Q: The surface in question is an awkward one for a binder. Acidic and basic side chains sit close together, so a charge that suits one neighbour can repel the next. Between them are loops with exposed backbone, an aromatic ring and only a few greasy side chains. The target is a DUF6075 family protein from an unclassified Clostridium, and the binder is a nanobody.
Target sequence: MKFLSKEHEERFNQCILKDRTASTDVERYALFYILSGSKDIWRKGVEKFYSFENQGILKSGLRIDLCTSSRASIKLAFNLYNGATIGKDISVMDIFTSLDTENKKLALTAIEYRVMGCK
Starting nanobody sequence: QVQLVESGGGLVQAGGSLRLSCAASGFTTRVWRMEWYRQAPGKEREGVAAIFPGGHGTRYADSVKGRFTISRDNAKNTVYLQMNSLKPEDTAVYYCNVQDNNGDEDSRTYWGQGTQVTVSA
How does the nanobody meet this surface, and how far can the answers be trusted?

A: Every structure and every outcome here is computed from models of the two proteins together; none is measured, and whether any design really binds is unknown. Numbering simply counts along each chain as shown, not by an antibody scheme.

In the starting model, binder R33 (CDR1) and R59 (CDR2) form salt bridges with the target's acids, R33 with D25 and E27, R59 with E27. Binder F52 (CDR2) packs against E27. CDR3 does most of the rest: Q99 meets target Y81, a middle stretch runs along K59, and S107, R108 and T109 line the target loop from N54 to I57.

Q: Begin near the end of CDR3, with T109I. Threonine and isoleucine have similar shapes, but isoleucine has no hydroxyl. What happens?

A: The substitution is far inferior by the score, so the starting design remains the working design. T109 hydrogen-bonds to target R28, uses its side chain to reach the backbone of Q55, packs against Q55 and pairs backbone to backbone with N54. With I109 the model gives no trustworthy arrangement, so the new contacts can't be read. A likely reason is the lost hydroxyl, which leaves a greasy side chain among polar partners.

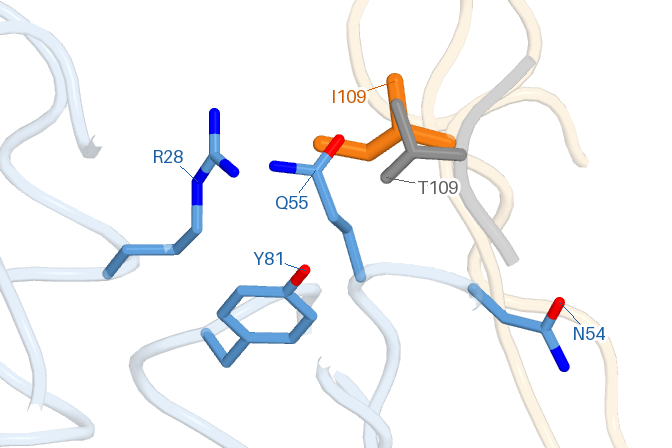
Close-up of T109I, with the old side chain in gray, the new one in orange and target residues R28, N54, Q55 and Y81 in blue. Dashes in these pictures mark polar contacts in a single prediction; some don't hold up in repeat predictions, and the text doesn't count them.

Q: Serine would keep a hydroxyl there. What if T109S comes with two CDR3 neighbours, D106S and R108Q?

A: The trio is predicted to bind much worse and is dropped. D106 packs on target L58 and its side chain hydrogen-bonds to the backbone of K59 and S60, while R108 packs on N54 and hydrogen-bonds to it. No dependable pose emerges for the replacements. Two charged side chains disappear at once, which may matter, but the trio can't show which substitution does the harm.

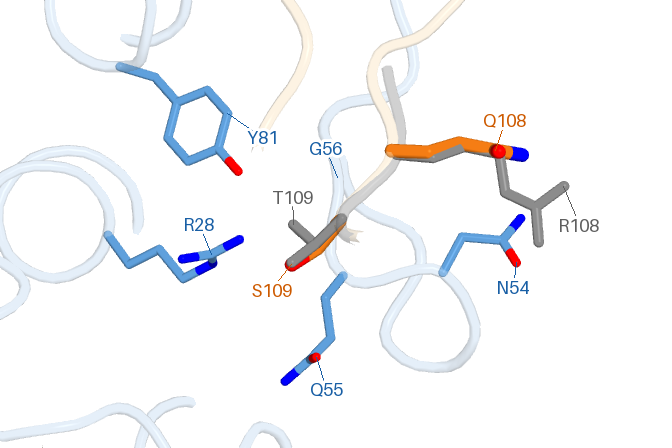
Close-up of T109S and R108Q beside target residues R28, N54, Q55, G56 and Y81.

Q: Now T109S with a different pair: G47N in the framework and F52V in CDR2.

A: Predicted binding is weaker, and the working design stays unchanged. G47 has only slight contact with target A22 and T24, F52 packs on E27, and T109 holds the loop contacts already described. The model is again too uncertain to show what replaces them. Valine is smaller than phenylalanine and not aromatic, so poorer cover over E27 is one possible cause, but the three substitutions can't be separated.

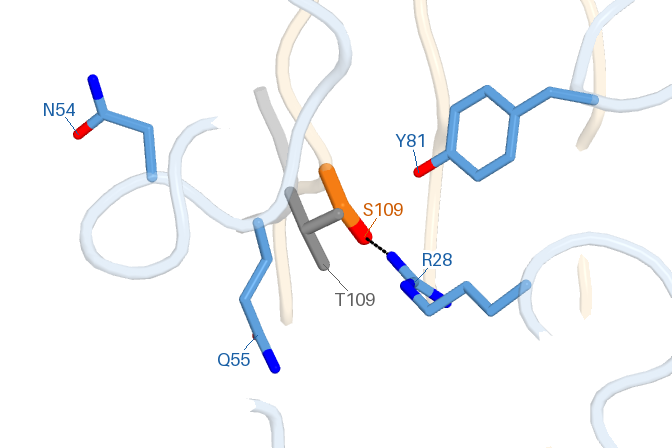
Close-up of T109S beside target residues R28, N54, Q55 and Y81.

Q: Take a gentler one, E105D in CDR3: the same charge on a side chain one carbon shorter.

A: It makes next to no difference to predicted binding, so the working design is kept. The backbone of E105 hydrogen-bonds to target K59, and D105 retains only a light touch there. Elsewhere, N101 now packs on N82, while R108 loses its hydrogen bond to N54. Since the charge is unchanged, a small effect is plausible, and the bond at 105 looks dispensable in this setting.

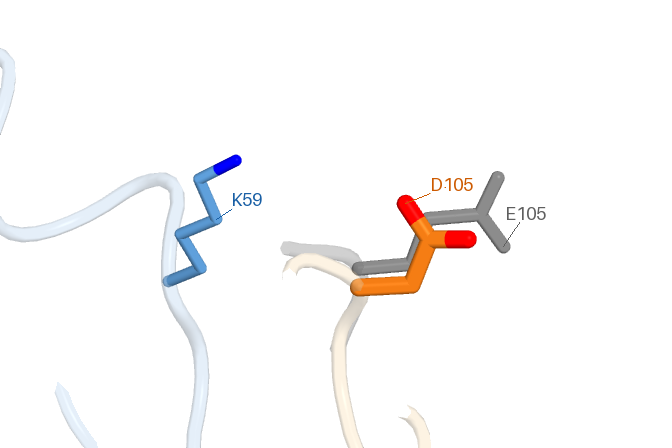
Close-up of E105D beside target residue K59.

Q: Next, three CDR3 substitutions together: D100T, G103P and S107T.

A: This design is superior by the score and becomes the working design. D100 had only brushed N82, and T100 has no steady contact. P103 gives up the backbone hydrogen bond that G103 made to K59, though N102 now makes one. T107 keeps both of S107's hydrogen bonds to the backbone of I57 and adds packing on I57. N101 gains a hydrogen bond to N82, while R108 loses its own to N54. Threonine's extra methyl group could account for the new packing, but the gain belongs to the trio, not to any one member.

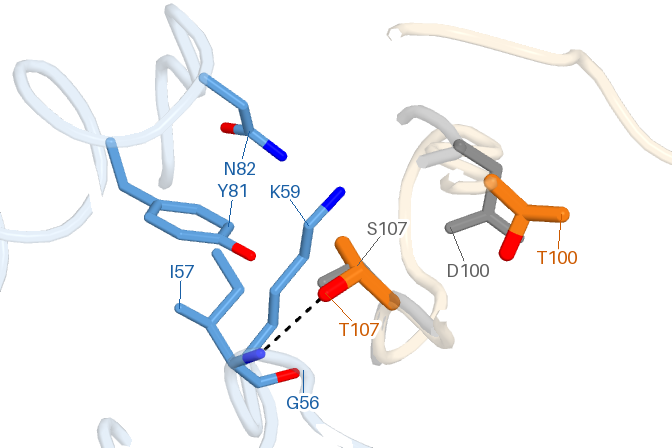
Close-up of S107T and D100T beside target residues G56, I57, K59, Y81 and N82.

Q: With T100, P103 and T107 in place, try F52Y in CDR2. It keeps the ring and adds a hydroxyl.

A: It is predicted to bind worse, so F52 stays. On paper the local contacts improve: F52 packs on target E27, and Y52 does that and hydrogen-bonds to E27 as well. The only listed loss is distant, N101's hydrogen bond to N82. The contacts don't really explain the result; an extra hydrogen bond is simply no guarantee of a better prediction.

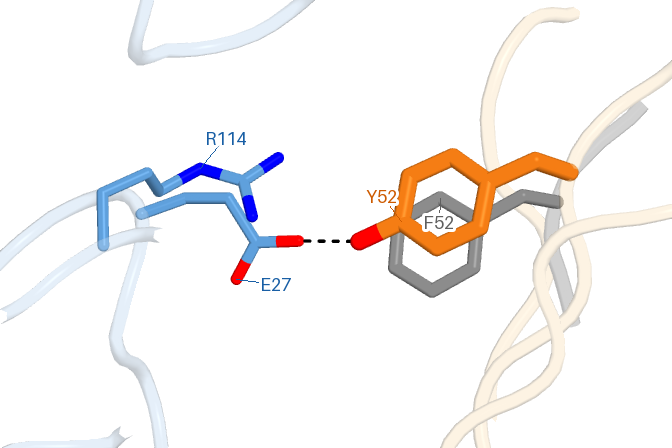
Close-up of F52Y beside target residues E27 and R114.

Q: What about two large aromatics side by side in CDR3, E105Y and D106Y?

A: The pair brings a predicted loss and isn't carried forward. Y105 pairs with K59 backbone to backbone, in place of E105's backbone hydrogen bond to that residue. Y106 still packs on L58, but the hydrogen bonds from D106's side chain to the backbone of K59 and S60 are gone. Losing that compact acid is a reasonable suspect, though the two substitutions were made together.

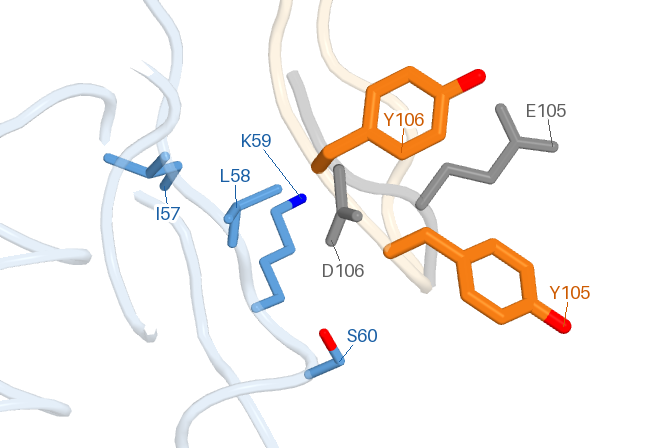
Close-up of D106Y and E105Y beside target residues I57, L58, K59 and S60.

Q: Then a trio across two loops: F52Y, D106S and T109V.

A: Predicted binding is much weaker, and the working design stands. F52's packing on E27, D106's hydrogen bonds to the backbone of K59 and S60, and T109's contacts with R28, N54 and Q55 are all put at risk, and the model settles on no reliable arrangement to show what survives. Valine, like isoleucine, lacks threonine's hydroxyl, which may contribute, but blame can't be divided within the trio.

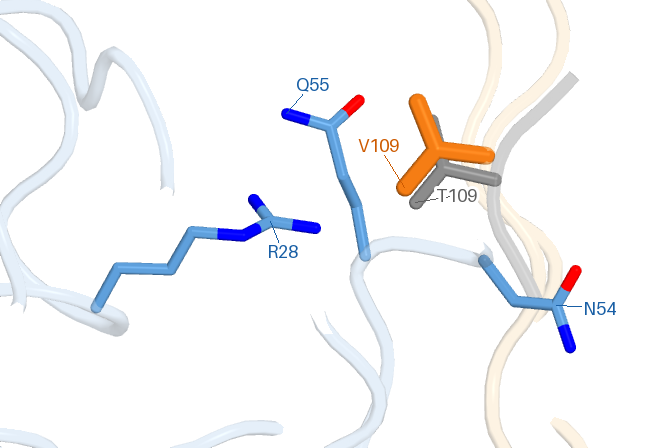
Close-up of T109V beside target residues R28, N54 and Q55.

Q: Move to CDR1, with T29G and R30D. Does either residue touch the target?

A: The pair is predicted to bind better and joins the working design, yet neither position has a steady target contact before or after. The changes appear elsewhere: W32 now packs on Y81, D106 adds a hydrogen bond to S60, and E35 no longer sits near the like-charged D25. How the pair would cause these shifts isn't clear from the contacts, and the two substitutions aren't tested apart.

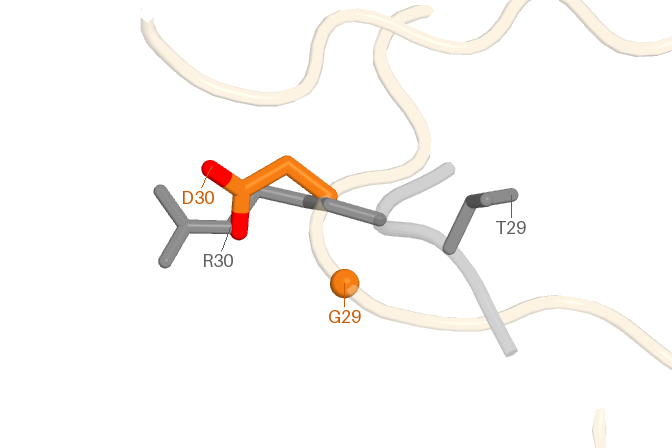
Close-up of T29G and R30D, where no target residue is close enough to be drawn.

Q: Return to position 52 with F52L, which is still greasy but has no ring.

A: That is far inferior by the score, and F52 is retained. Packing on E27 shrinks to a light touch, and W32 loses its packing on E27 too. R33 picks up some packing there, but D106 loses its hydrogen bond to S60, and two like-charged pairs draw close: E35 with D25, and R59 with R114. Leucine's lack of an aromatic face is the likeliest local reason.

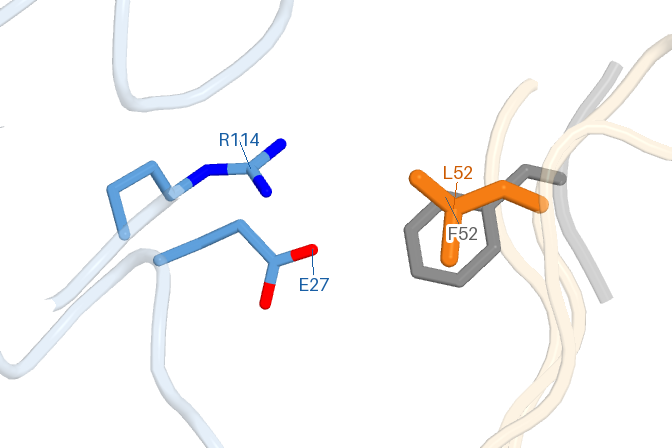
Close-up of F52L beside target residues E27 and R114.

Q: Now a CDR3 pair, Q99D and E105W: one adds an acid, the other swaps an acid for a large aromatic.

A: The score barely moves, so neither is adopted. D99 keeps Q99's hydrogen bond to Y81 and adds a salt bridge with R28. W105 packs on K59, but the backbone hydrogen bond from E105 is lost, as are N102's to K59 and D106's to S60. Gains and losses may offset each other, although the pair can't show what either substitution does alone.

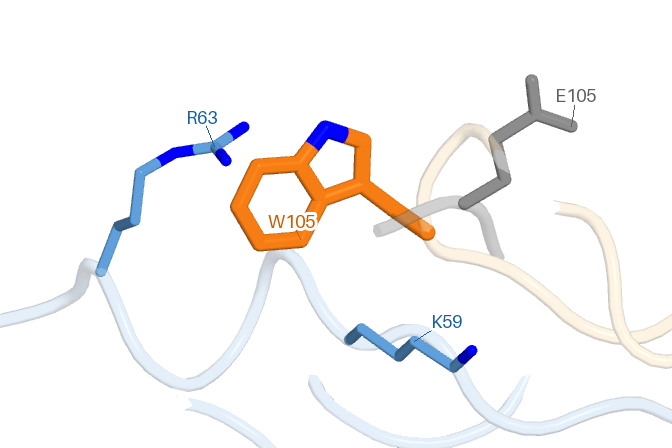
Close-up of E105W beside target residues K59 and R63.

Q: The working design has changed since T109I was first tried. Does the same substitution fare differently now?

A: No, it is again predicted to bind much worse, and T109 stays. This time the model is clear enough to read. I109 keeps the backbone pairing with N54 and the packing on Q55, but loses the hydrogen bond to R28 and the side chain's bond to the backbone of Q55. Those are the contacts a hydroxyl can make and a hydrocarbon side chain can't, which fits the large loss.

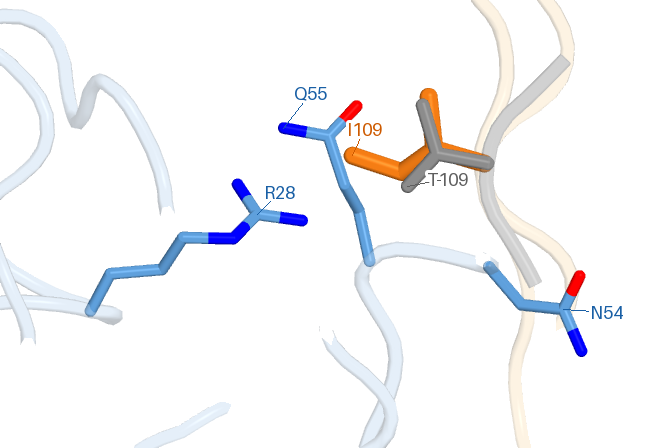
Close-up of T109I in the updated working design, beside target residues R28, N54 and Q55.

Q: Try Q99E by itself. It is nearly the same size as glutamine, but negatively charged.

A: Predicted binding is stronger, and E99 enters the working design. Q99 hydrogen-bonds to Y81. E99 keeps that bond, packs on Y81 and forms a salt bridge with R28, while R33 gains a hydrogen bond to Y81. Opposite charges meeting at R28 offer a simple explanation, and here no other substitution clouds it.

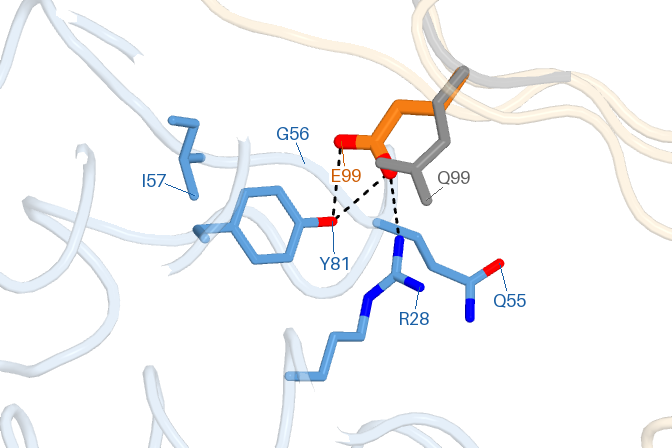
Close-up of Q99E beside target residues R28, Q55, G56, I57 and Y81.

Q: With E99 in place, what do T107S and R108Y do together?

A: The pair is inferior by the score and is set aside. S107 keeps the backbone pairing with I57 but loses the side chain's hydrogen bond to that backbone and the packing on I57, packing on G56 instead. Y108 still packs on N54, as R108 does, and N101 now packs on N82. Arginine's positive charge is gone, but the pair alone doesn't show whether that matters.

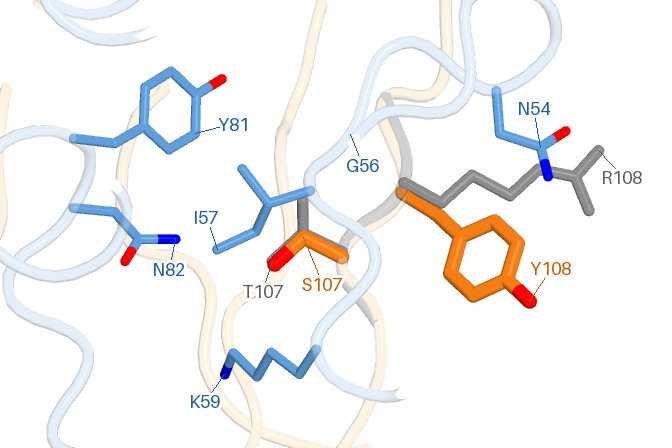
Close-up of T107S and R108Y beside target residues N54, G56, I57, K59, Y81 and N82.

Q: And T107P, in the stretch that runs along the target's loop?

A: It gives a predicted loss, so T107 remains. P107 still packs on I57, but both hydrogen bonds to the I57 backbone vanish. So do R33's to Y81, N101's to K59 and D106's to the backbone of S60. Proline has neither threonine's hydroxyl nor a free backbone N–H, which probably explains the local losses.

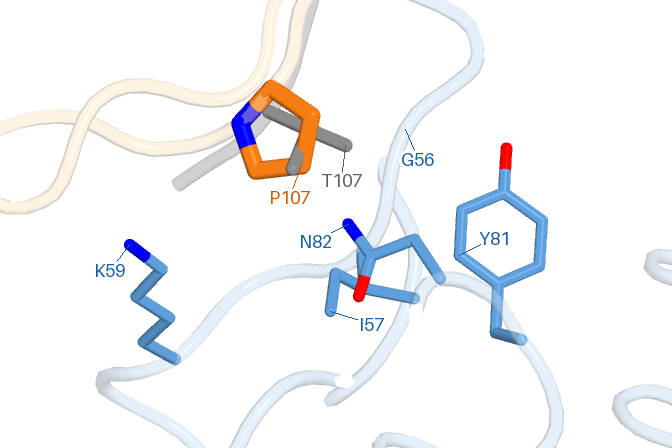
Close-up of T107P beside target residues G56, I57, K59, Y81 and N82.

Q: What does T107S do without a change at 108?

A: It leaves predicted binding essentially level, and the working design keeps T107. S107 retains the backbone pairing with I57 and shifts its packing to G56, as it did alongside R108Y. N101 packs on N82, and R33 loses its hydrogen bond to Y81. Serine's preserved hydroxyl and small size may make it tolerable. The comparison also suggests that the earlier pair's loss came from R108Y, or from the combination.

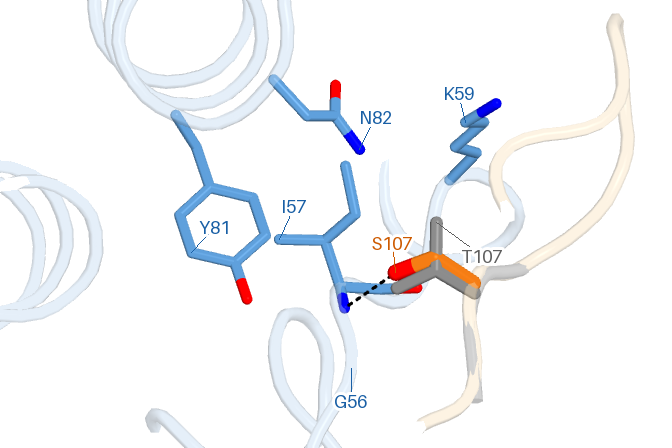
Close-up of T107S beside target residues G56, I57, K59, Y81 and N82.

Q: Consider R108M, which replaces the positive charge with a flexible, greasy side chain.

A: It is predicted to bind far worse, and R108 stays. The whole pose shifts. R108 packs on N54, whereas M108 packs on I57, A84 and I86. R59 gains a salt bridge with D25, and E99 gains contacts with N82, but R33 loses its salt bridge with D25, W32 its packing on Y81 and Y37 its packing on A22. Methionine's preference for greasy neighbours may favour the displaced pose.

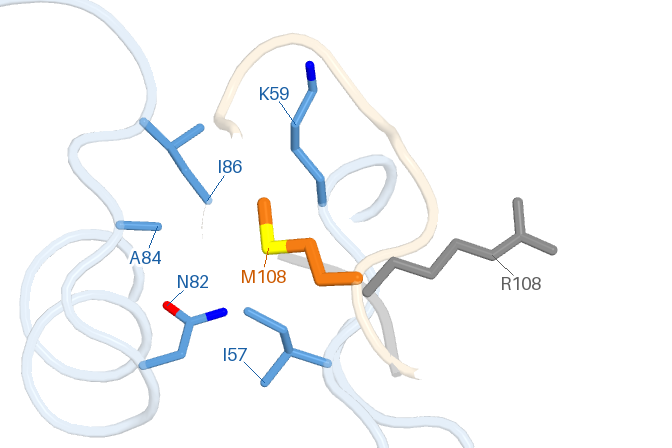
Close-up of R108M, with the old binder laid onto the new pose, beside target residues I57, K59, N82, A84 and I86.

Q: Where does that leave the best design?

A: The best design is the one carrying T29G, R30D, Q99E, D100T, G103P and S107T. It is predicted to bind far better than the starting nanobody, and its modelled interface is confident.
Final nanobody sequence: QVQLVESGGGLVQAGGSLRLSCAASGFTGDVWRMEWYRQAPGKEREGVAAIFPGGHGTRYADSVKGRFTISRDNAKNTVYLQMNSLKPEDTAVYYCNVETNNPDEDTRTYWGQGTQVTVSA

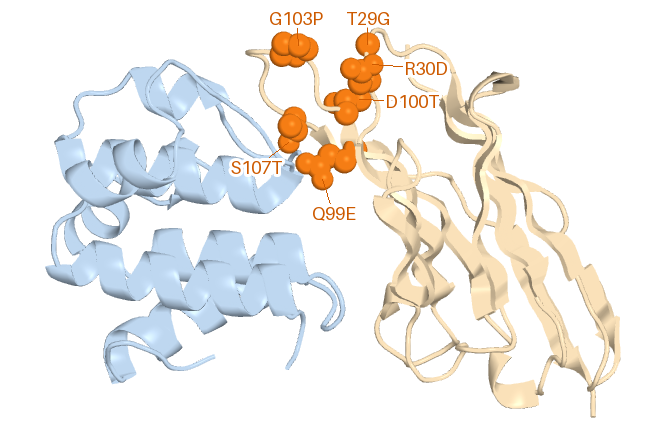
The whole final complex, with the target in pale blue, the binder in pale orange and the side chains that differ from the start as orange spheres.

Q: So what does this target want from a binder?

A: The predictions favor a small side chain with a hydroxyl at 109, where threonine reaches both R28 and the backbone of Q55. Isoleucine fails there twice on its own. Serine and valine appear only in losing groups, so they are doubtful rather than excluded. At 99 the predictions favor an acid that can meet R28 while staying on Y81: glutamate helps alone, while aspartate is tested only with E105W, for no net change.

At 52 they favor phenylalanine against E27. Leucine costs much and tyrosine less, so both the ring and its plain, greasy character seem to count. At 107, threonine or serine can hold the I57 backbone, and proline is best avoided. Arginine looks preferable at 108: methionine alone is much worse, and glutamine and tyrosine occur only in losing combinations. Aspartate at 106 reaches the backbone of K59 and S60, and every group that replaces it loses, though it is never tested alone. Position 105 appears more forgiving.

R33 and R59 supply the positive charge that D25 and E27 call for, but neither is varied, so their importance is inferred from contacts alone. Like charges deserve care, since R33 also lies near R28, and E35 near D25. Finally, the gain from T29G and R30D is a reminder that residues without target contacts can still change a prediction, for reasons the contacts don't reveal.